Side-chain swaps in a minibinder for a Roseateles phosphate-binding protein

The target is the phosphate ABC transporter substrate-binding protein from Roseateles.

Target sequence: MNNVKTSTRGLLAALALLGLHTGATAAEWVLVASAKSSMRSLDMATAESLYMGKTSDLPGIGAVAIHDLPEGNAVRDAFYQETSNKNASAMKAYWSRMIFTGKGQPPKVVDSSAALKKALAANPAAIGYLEKSAVDASVKVLLAP

Starting binder: MEKEKIIKYLEIIADYFNKDLPDYKPTFEFKIDEDGEPYILLKEKDDDIEYVFRLSLYDENFKKFIKFILQ

Every structure and outcome here comes from comparing computed models, and nothing has been measured.

Q: What happens when the binder's leucine 21 goes to methionine in helix 1, and isoleucine 69 to valine in helix 2?

A: The pair is predicted to impair binding relative to the starting design, which stays as the reference, the best design so far. Leu21 rests against the target's Ser89 and Lys92, while Ile69 has no consistent partner. The variant cannot be placed reliably, so neither swap can be singled out.

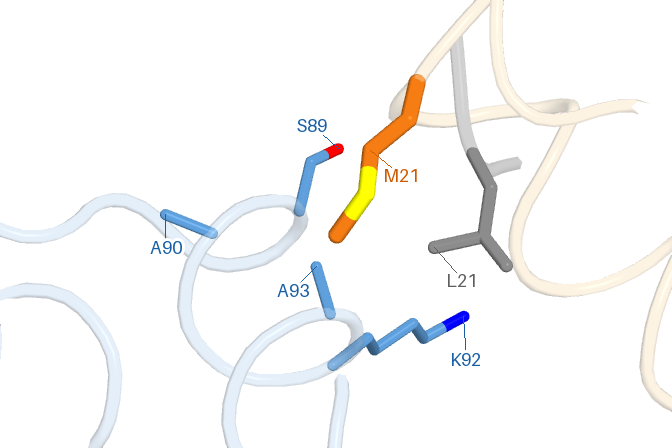
Leucine 21 to methionine, with the old side chain gray, the new one orange, and target Ser89, Ala90, Lys92 and Ala93 blue. These views use one predicted model apiece and draw its polar contacts as dashes; some don't hold up in repeat predictions, and the text doesn't count them.

Q: What about proline 22 to glycine, in the loop after helix 1?

A: This is computed to be favorable, and Gly22 enters the reference. Pro22 only grazes the target's Ser89, glycine makes no lasting contact, and the binder's Phe28 loses its packing against target Phe100. The contacts do not explain the gain, though a more flexible loop may help.

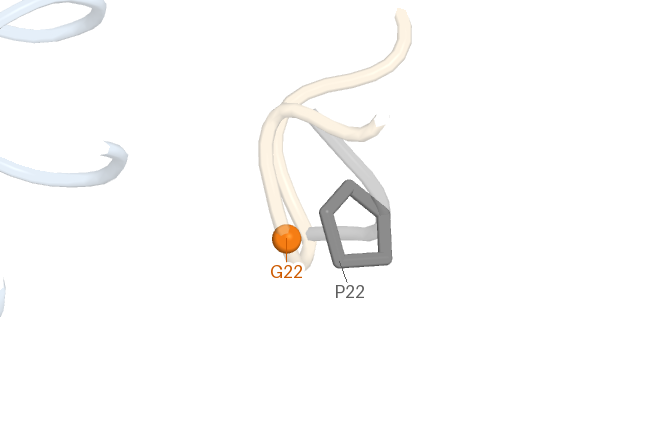
Proline 22 to glycine in the binder.

Q: How does the binder take leucine 42 to tryptophan in strand 2, phenylalanine 53 to alanine in strand 3, and phenylalanine 65 to asparagine in helix 2?

A: It is far less likely to bind, by the model, and has no dependable docking position. All three original residues press on the target's Phe100. Enlarging one, truncating another and making the third polar probably dismantles the hydrophobic pocket around that ring.

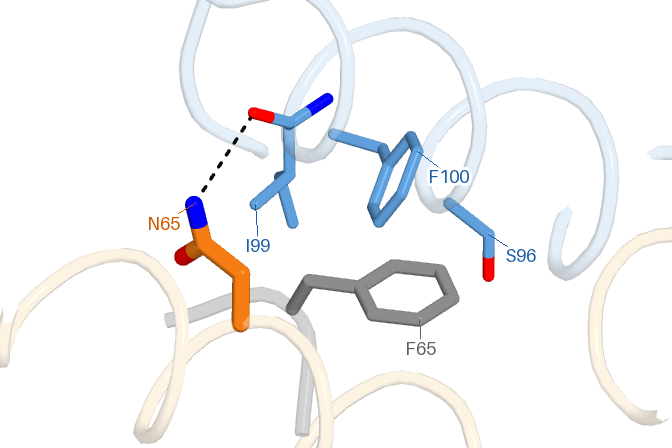
Phenylalanine 65 to asparagine, with target Ser96, Ile99 and Phe100.

Q: What comes of leucine 21 to isoleucine, together with glutamate 44 to isoleucine in strand 2?

A: The swaps are predicted to destabilize the complex greatly, leaving its geometry uncertain. In the reference, Leu21 just brushes the target's Ala93, while Glu44 lies along target Arg97 and forms a salt bridge with it. Isoleucine cannot pair with that charge, and its branching also suits a helix less well at position 21. Either could contribute.

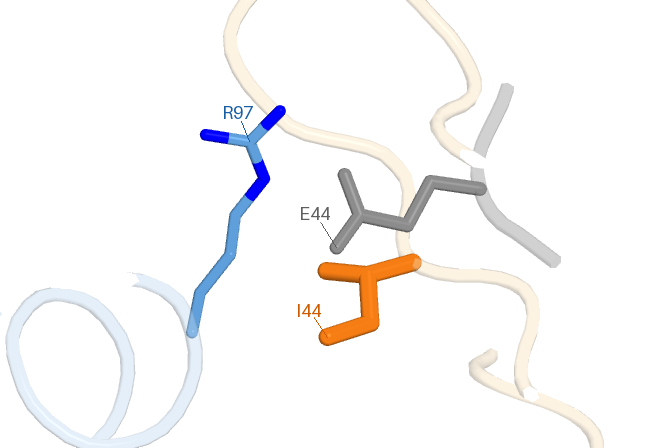
Glutamate 44 to isoleucine, with target Arg97.

Q: And tyrosine 24 to lysine in the loop, with lysine 64 to arginine in helix 2?

A: This trial is computed to be strongly unfavorable. Tyr24 covers the target's Ala93, and Lys64 lightly meets target Ile99 and Gln105. Trading an aromatic ring for a positive charge near the target's Arg97 may be costly, but there is no trustworthy model of the bound variant to check.

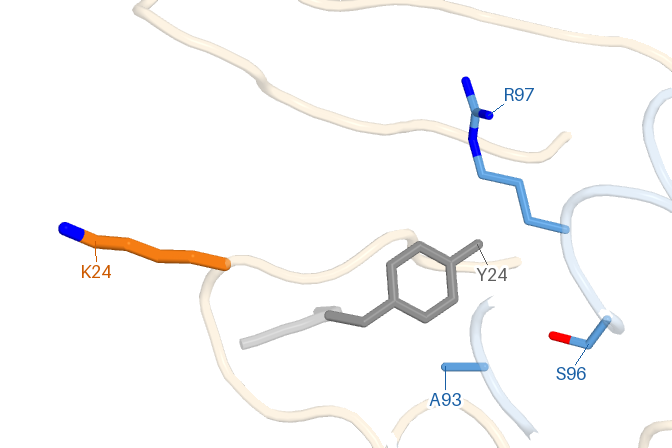
Tyrosine 24 to lysine, with target Ala93, Ser96 and Arg97.

Q: What does aspartate 20 to glutamate, in helix 1, do?

A: It is predicted to impair binding severely. Asp20 makes only glancing contact with the target's Ser89, and glutamate keeps the charge while adding one carbon. Even so, the binder no longer settles convincingly on the target, a result the contacts do not explain.

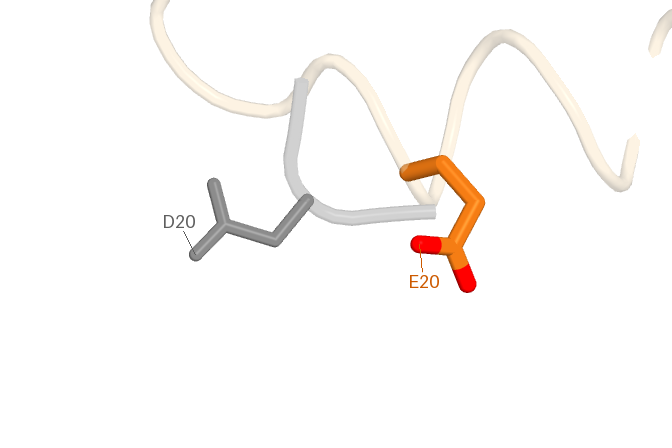
Aspartate 20 to glutamate in the binder.

Q: How do phenylalanine 53 to histidine, lysine 64 to isoleucine and, at the binder's C-terminus, glutamine 71 to glutamate fare?

A: By the model, this variant is less likely to bind. His53 still sits against the target's Phe100 and Thr101, and Ile64 packs more fully than lysine against target Ile99 and Gln105. However, Gln71's backbone hydrogen bond to target Lys92 is gone, and the new glutamate lies near the target's own Glu71. Charge repulsion, or a more polar ring beside Phe100, may outweigh the added packing.

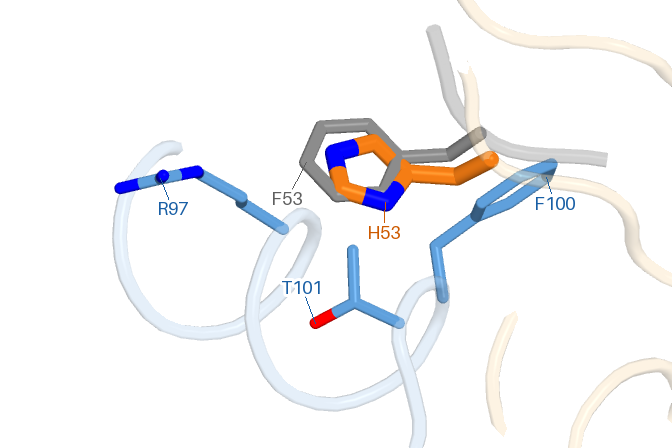
Phenylalanine 53 to histidine, with target Arg97, Phe100 and Thr101.

Q: What follows from phenylalanine 53 to valine, asparagine 61 to proline in helix 2, and glutamine 71 to arginine?

A: The set is predicted to destabilize the complex badly, and no clear bound arrangement emerges. Valine has less reach than Phe53 toward the target's Phe100 and Thr101. Asn61 only skims target Ile99, Gly102 and Gln105, but proline could distort its helix. Arg71 would add positive charge where Gln71 bonds to target Lys92. These possible causes cannot be separated.

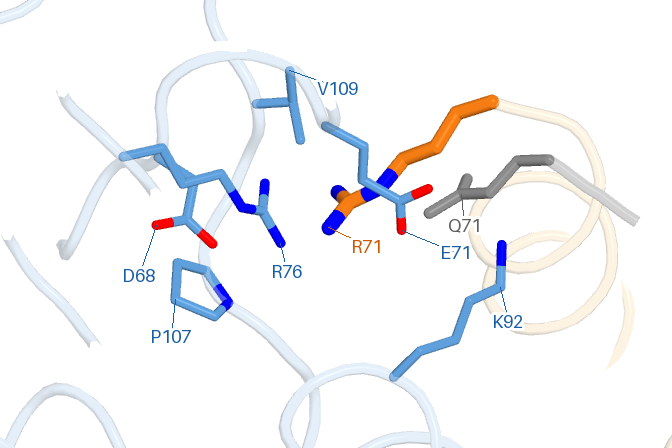
Binder glutamine 71 to arginine, with target residues including Asp68, Glu71, Arg76 and Lys92.

Q: What if aspartate 20 to glutamate comes with lysine 25 to asparagine, in the loop, and leucine 42 to methionine?

A: Together they are predicted to improve binding, and all three join the reference. Glu20 now forms a salt bridge with the target's Lys92 and a backbone hydrogen bond to its Ser89. Asn25 makes a backbone hydrogen bond to target Arg97, where Lys25 had no regular partner. Flexible Met42 keeps leucine's contact with target Phe100 and also reaches Arg97.

Nearby, the binder's Phe17 and Leu21 gain packing against Lys92, while its Tyr16 leaves Lys92 and its Tyr24 leaves target Ala93. Since Glu20 alone is strongly unfavorable in the model, the gain appears to depend on one or both companions.

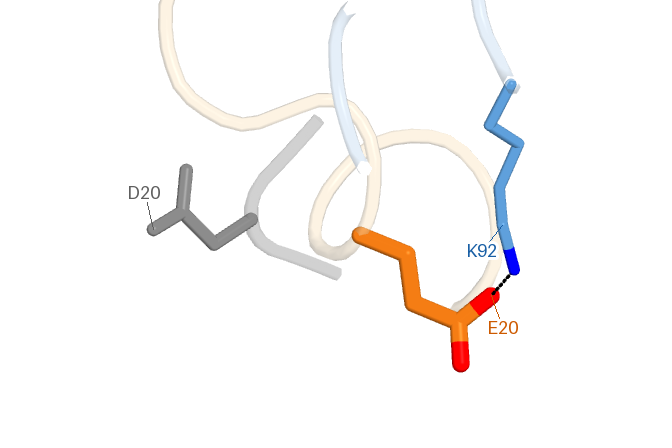
Aspartate 20 to glutamate, with target Lys92.

Q: What is the effect of phenylalanine 17 to leucine and leucine 21 to alanine in helix 1, plus arginine 54 to tyrosine in strand 3?

A: The combination is computed to be highly unfavorable, with no reliable placement. Phe17 and Leu21 together cover the target's Lys92, Ala93 and Ser96, whereas Arg54 scarcely reaches target Phe100. Shrinking both helix residues plausibly leaves that patch poorly covered, although the tyrosine may matter too.

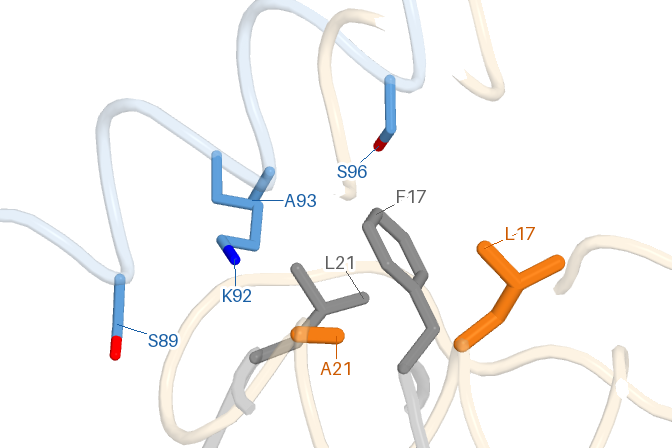
Leucine 21 to alanine and phenylalanine 17 to leucine, with target Ser89, Lys92, Ala93 and Ser96.

Q: How about phenylalanine 68 to tyrosine, in helix 2?

A: The added hydroxyl makes the design much less likely to bind, by the model. Tyr68 keeps phenylalanine's contacts with the target's Trp95, Ser96 and Ile99, and adds packing against its Lys92 and Pro106 and a backbone hydrogen bond to Lys92. Meanwhile, the binder's Glu20 loses both its salt bridge and its hydrogen bond, and its Phe17 leaves Lys92. Those losses, or the cost of burying a polar group, may outweigh the extra contacts.

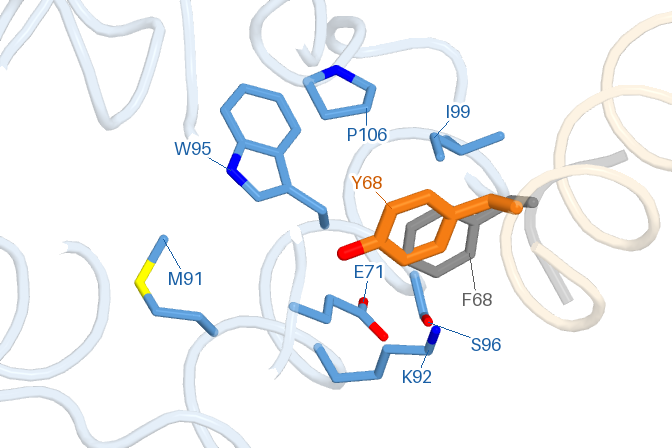
Phenylalanine 68 to tyrosine, with target residues including Lys92, Trp95, Ser96, Ile99 and Pro106.

Q: What do glutamate 44 to phenylalanine and arginine 54 to alanine do?

A: They are predicted to impair binding. Phe44 still lies against the target's Arg97 but cannot form the salt bridge, and Ala54 gives up a faint contact with target Phe100. Packing shifts elsewhere too. Both trials that remove Glu44 fare poorly, suggesting that its charge matters, though neither isolates it.

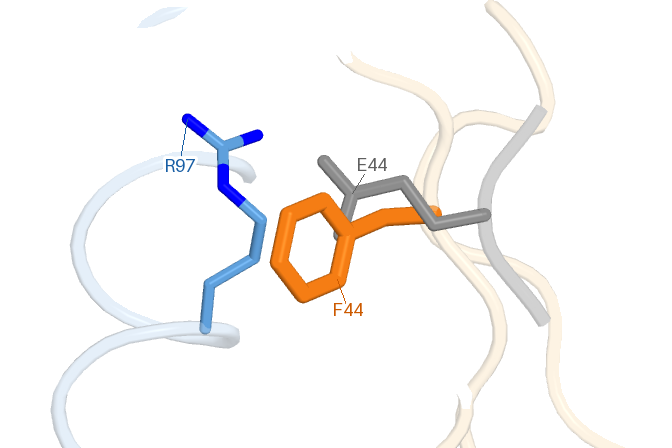
Glutamate 44 to phenylalanine, with target Arg97.

Q: Where do phenylalanine 65 to glutamate and phenylalanine 68 to leucine lead?

A: They are predicted to destabilize the complex sharply, and the binder's position becomes uncertain. Between them, the two rings cover the target's Trp95, Ser96, Ile99 and Phe100. A charged group and a smaller side chain are probably a poor match for this largely hydrophobic surface.

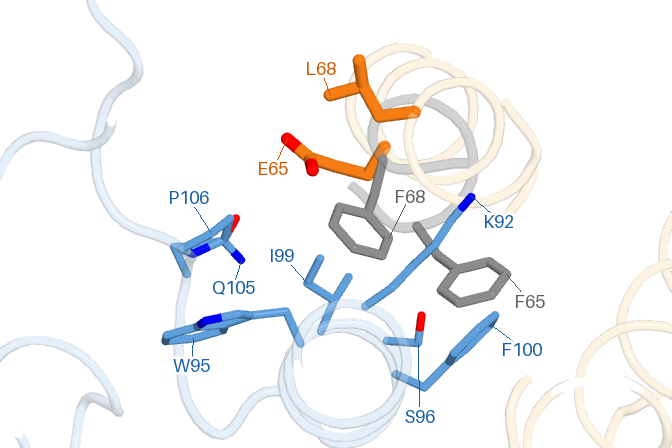
Phenylalanine 68 to leucine and phenylalanine 65 to glutamate, with target residues including Trp95, Ser96, Ile99 and Phe100.

Q: What happens with phenylalanine 17 to leucine and lysine 19 to glutamate, both in helix 1?

A: The result is computed to be very unfavorable. Leu17 retains contact with the target's Lys92 but loses its Ser96, and the binder's Phe68 picks up Lys92. Position 19 has no steady partner before or after. Such modest changes hardly explain so large a drop, which could stem from the missing ring or the reversed charge.

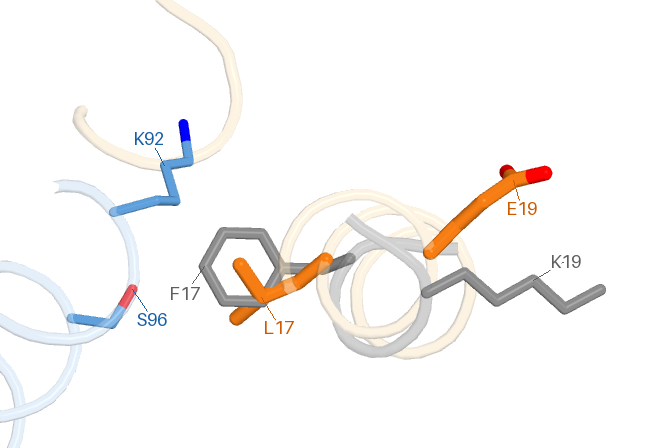
Phenylalanine 17 to leucine and lysine 19 to glutamate, with target Lys92 and Ser96.

Q: And leucine 21 to methionine, paired with arginine 54 to lysine?

A: This pair is predicted to stabilize the complex, and both swaps pass into the reference. Met21 keeps leucine's contacts with the target's Lys92 and Ala93 and extends to its Ser96, while Lys54 drops arginine's marginal contact with target Phe100. Elsewhere in the binder, Phe53 gains target Thr101, Phe68 and Ile69 gain Lys92, Phe17 leaves Lys92 and Ser96, and Glu20 loses its hydrogen bond.

Those same shifts accompany the unfavorable Phe44 variant, so they are not enough on their own. Methionine's reach may help, but it is also part of the unfavorable first trial, so any benefit seems to depend on the surrounding residues.

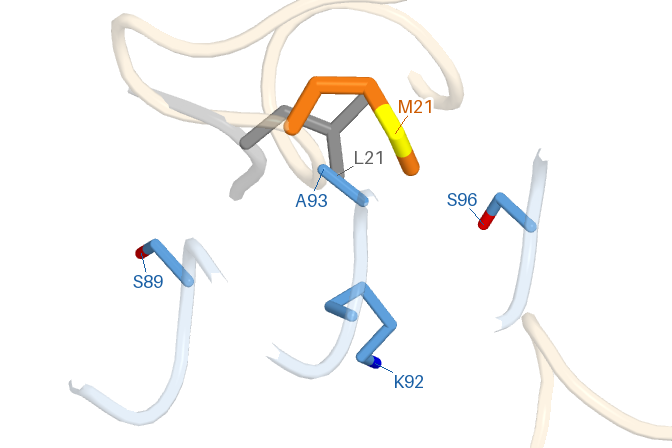
Leucine 21 to methionine, with target Ser89, Lys92, Ala93 and Ser96.

Q: What does tyrosine 24 to serine do in the loop?

A: It is predicted to impair binding greatly. In the current reference, Tyr24 hydrogen bonds to the target's Asn87 and lies across its Asn87, Ser89 and Ala90. Serine keeps none of these contacts, presumably because it offers a hydroxyl without the ring's reach or surface.

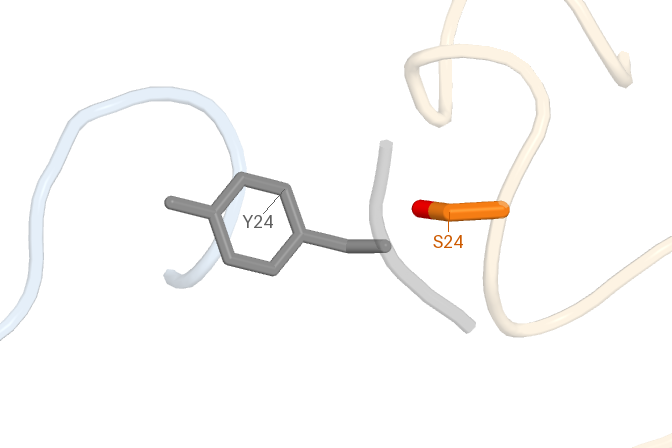
Tyrosine 24 to serine in the binder.

Q: How do phenylalanine 28 to tryptophan in strand 1, leucine 55 to isoleucine in strand 3, and phenylalanine 65 to tyrosine work out?

A: By the model, the variant is far less likely to bind, and it finds no convincing fit. All three reference residues touch the target's Phe100, and Phe65 also meets its Ser96. Each swap looks conservative, but together they may crowd or reshape a closely fitted pocket.

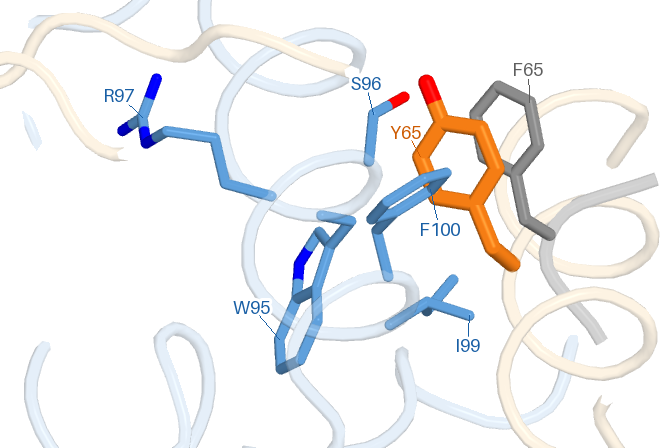
Phenylalanine 65 to tyrosine, with target Trp95, Ser96, Arg97, Ile99 and Phe100.

The best design overall carries aspartate 20 to glutamate, leucine 21 to methionine, proline 22 to glycine, lysine 25 to asparagine, leucine 42 to methionine and arginine 54 to lysine. By the model, it is far more likely to bind than the start, and its interface is predicted with confidence.

Final binder: MEKEKIIKYLEIIADYFNKEMGDYNPTFEFKIDEDGEPYILMKEKDDDIEYVFKLSLYDENFKKFIKFILQ

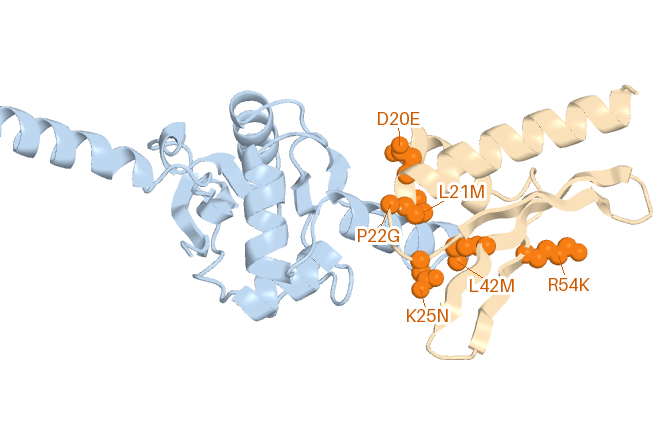
The whole final complex, with the target pale blue, the binder pale orange, and side chains that differ from the start as orange spheres.

Against this target, the predictions favor a hydrophobic pocket around its Phe100, built from the binder's Phe28, Ile40, Met42, Phe53, Leu55 and Phe65. Next to it, they prefer phenylalanine to tyrosine at binder position 68, against target Trp95, Ile99 and Pro106. They also favor giving two of the target's positive residues both an acidic partner and nonpolar packing. Arg97 pairs with the binder's Glu44, rests against Pro26 and Met42, and takes a backbone hydrogen bond with Asn25. Lys92 pairs with the binder's Glu20 and is flanked by Met21, Phe68 and Ile69. In the binder's loop, they favor glycine at 22 and a tyrosine at 24 that reaches target Asn87.

The predictions argue against shortening Tyr24 and, on the evidence of combined swaps, against removing Glu44's charge, shrinking Phe17, placing an acid near the target's Glu71, or making the pocket residues polar, much smaller or bulkier. They also favor judging each swap in context, since Glu20 and Met21 each appear in a poorer variant as well as in the best design.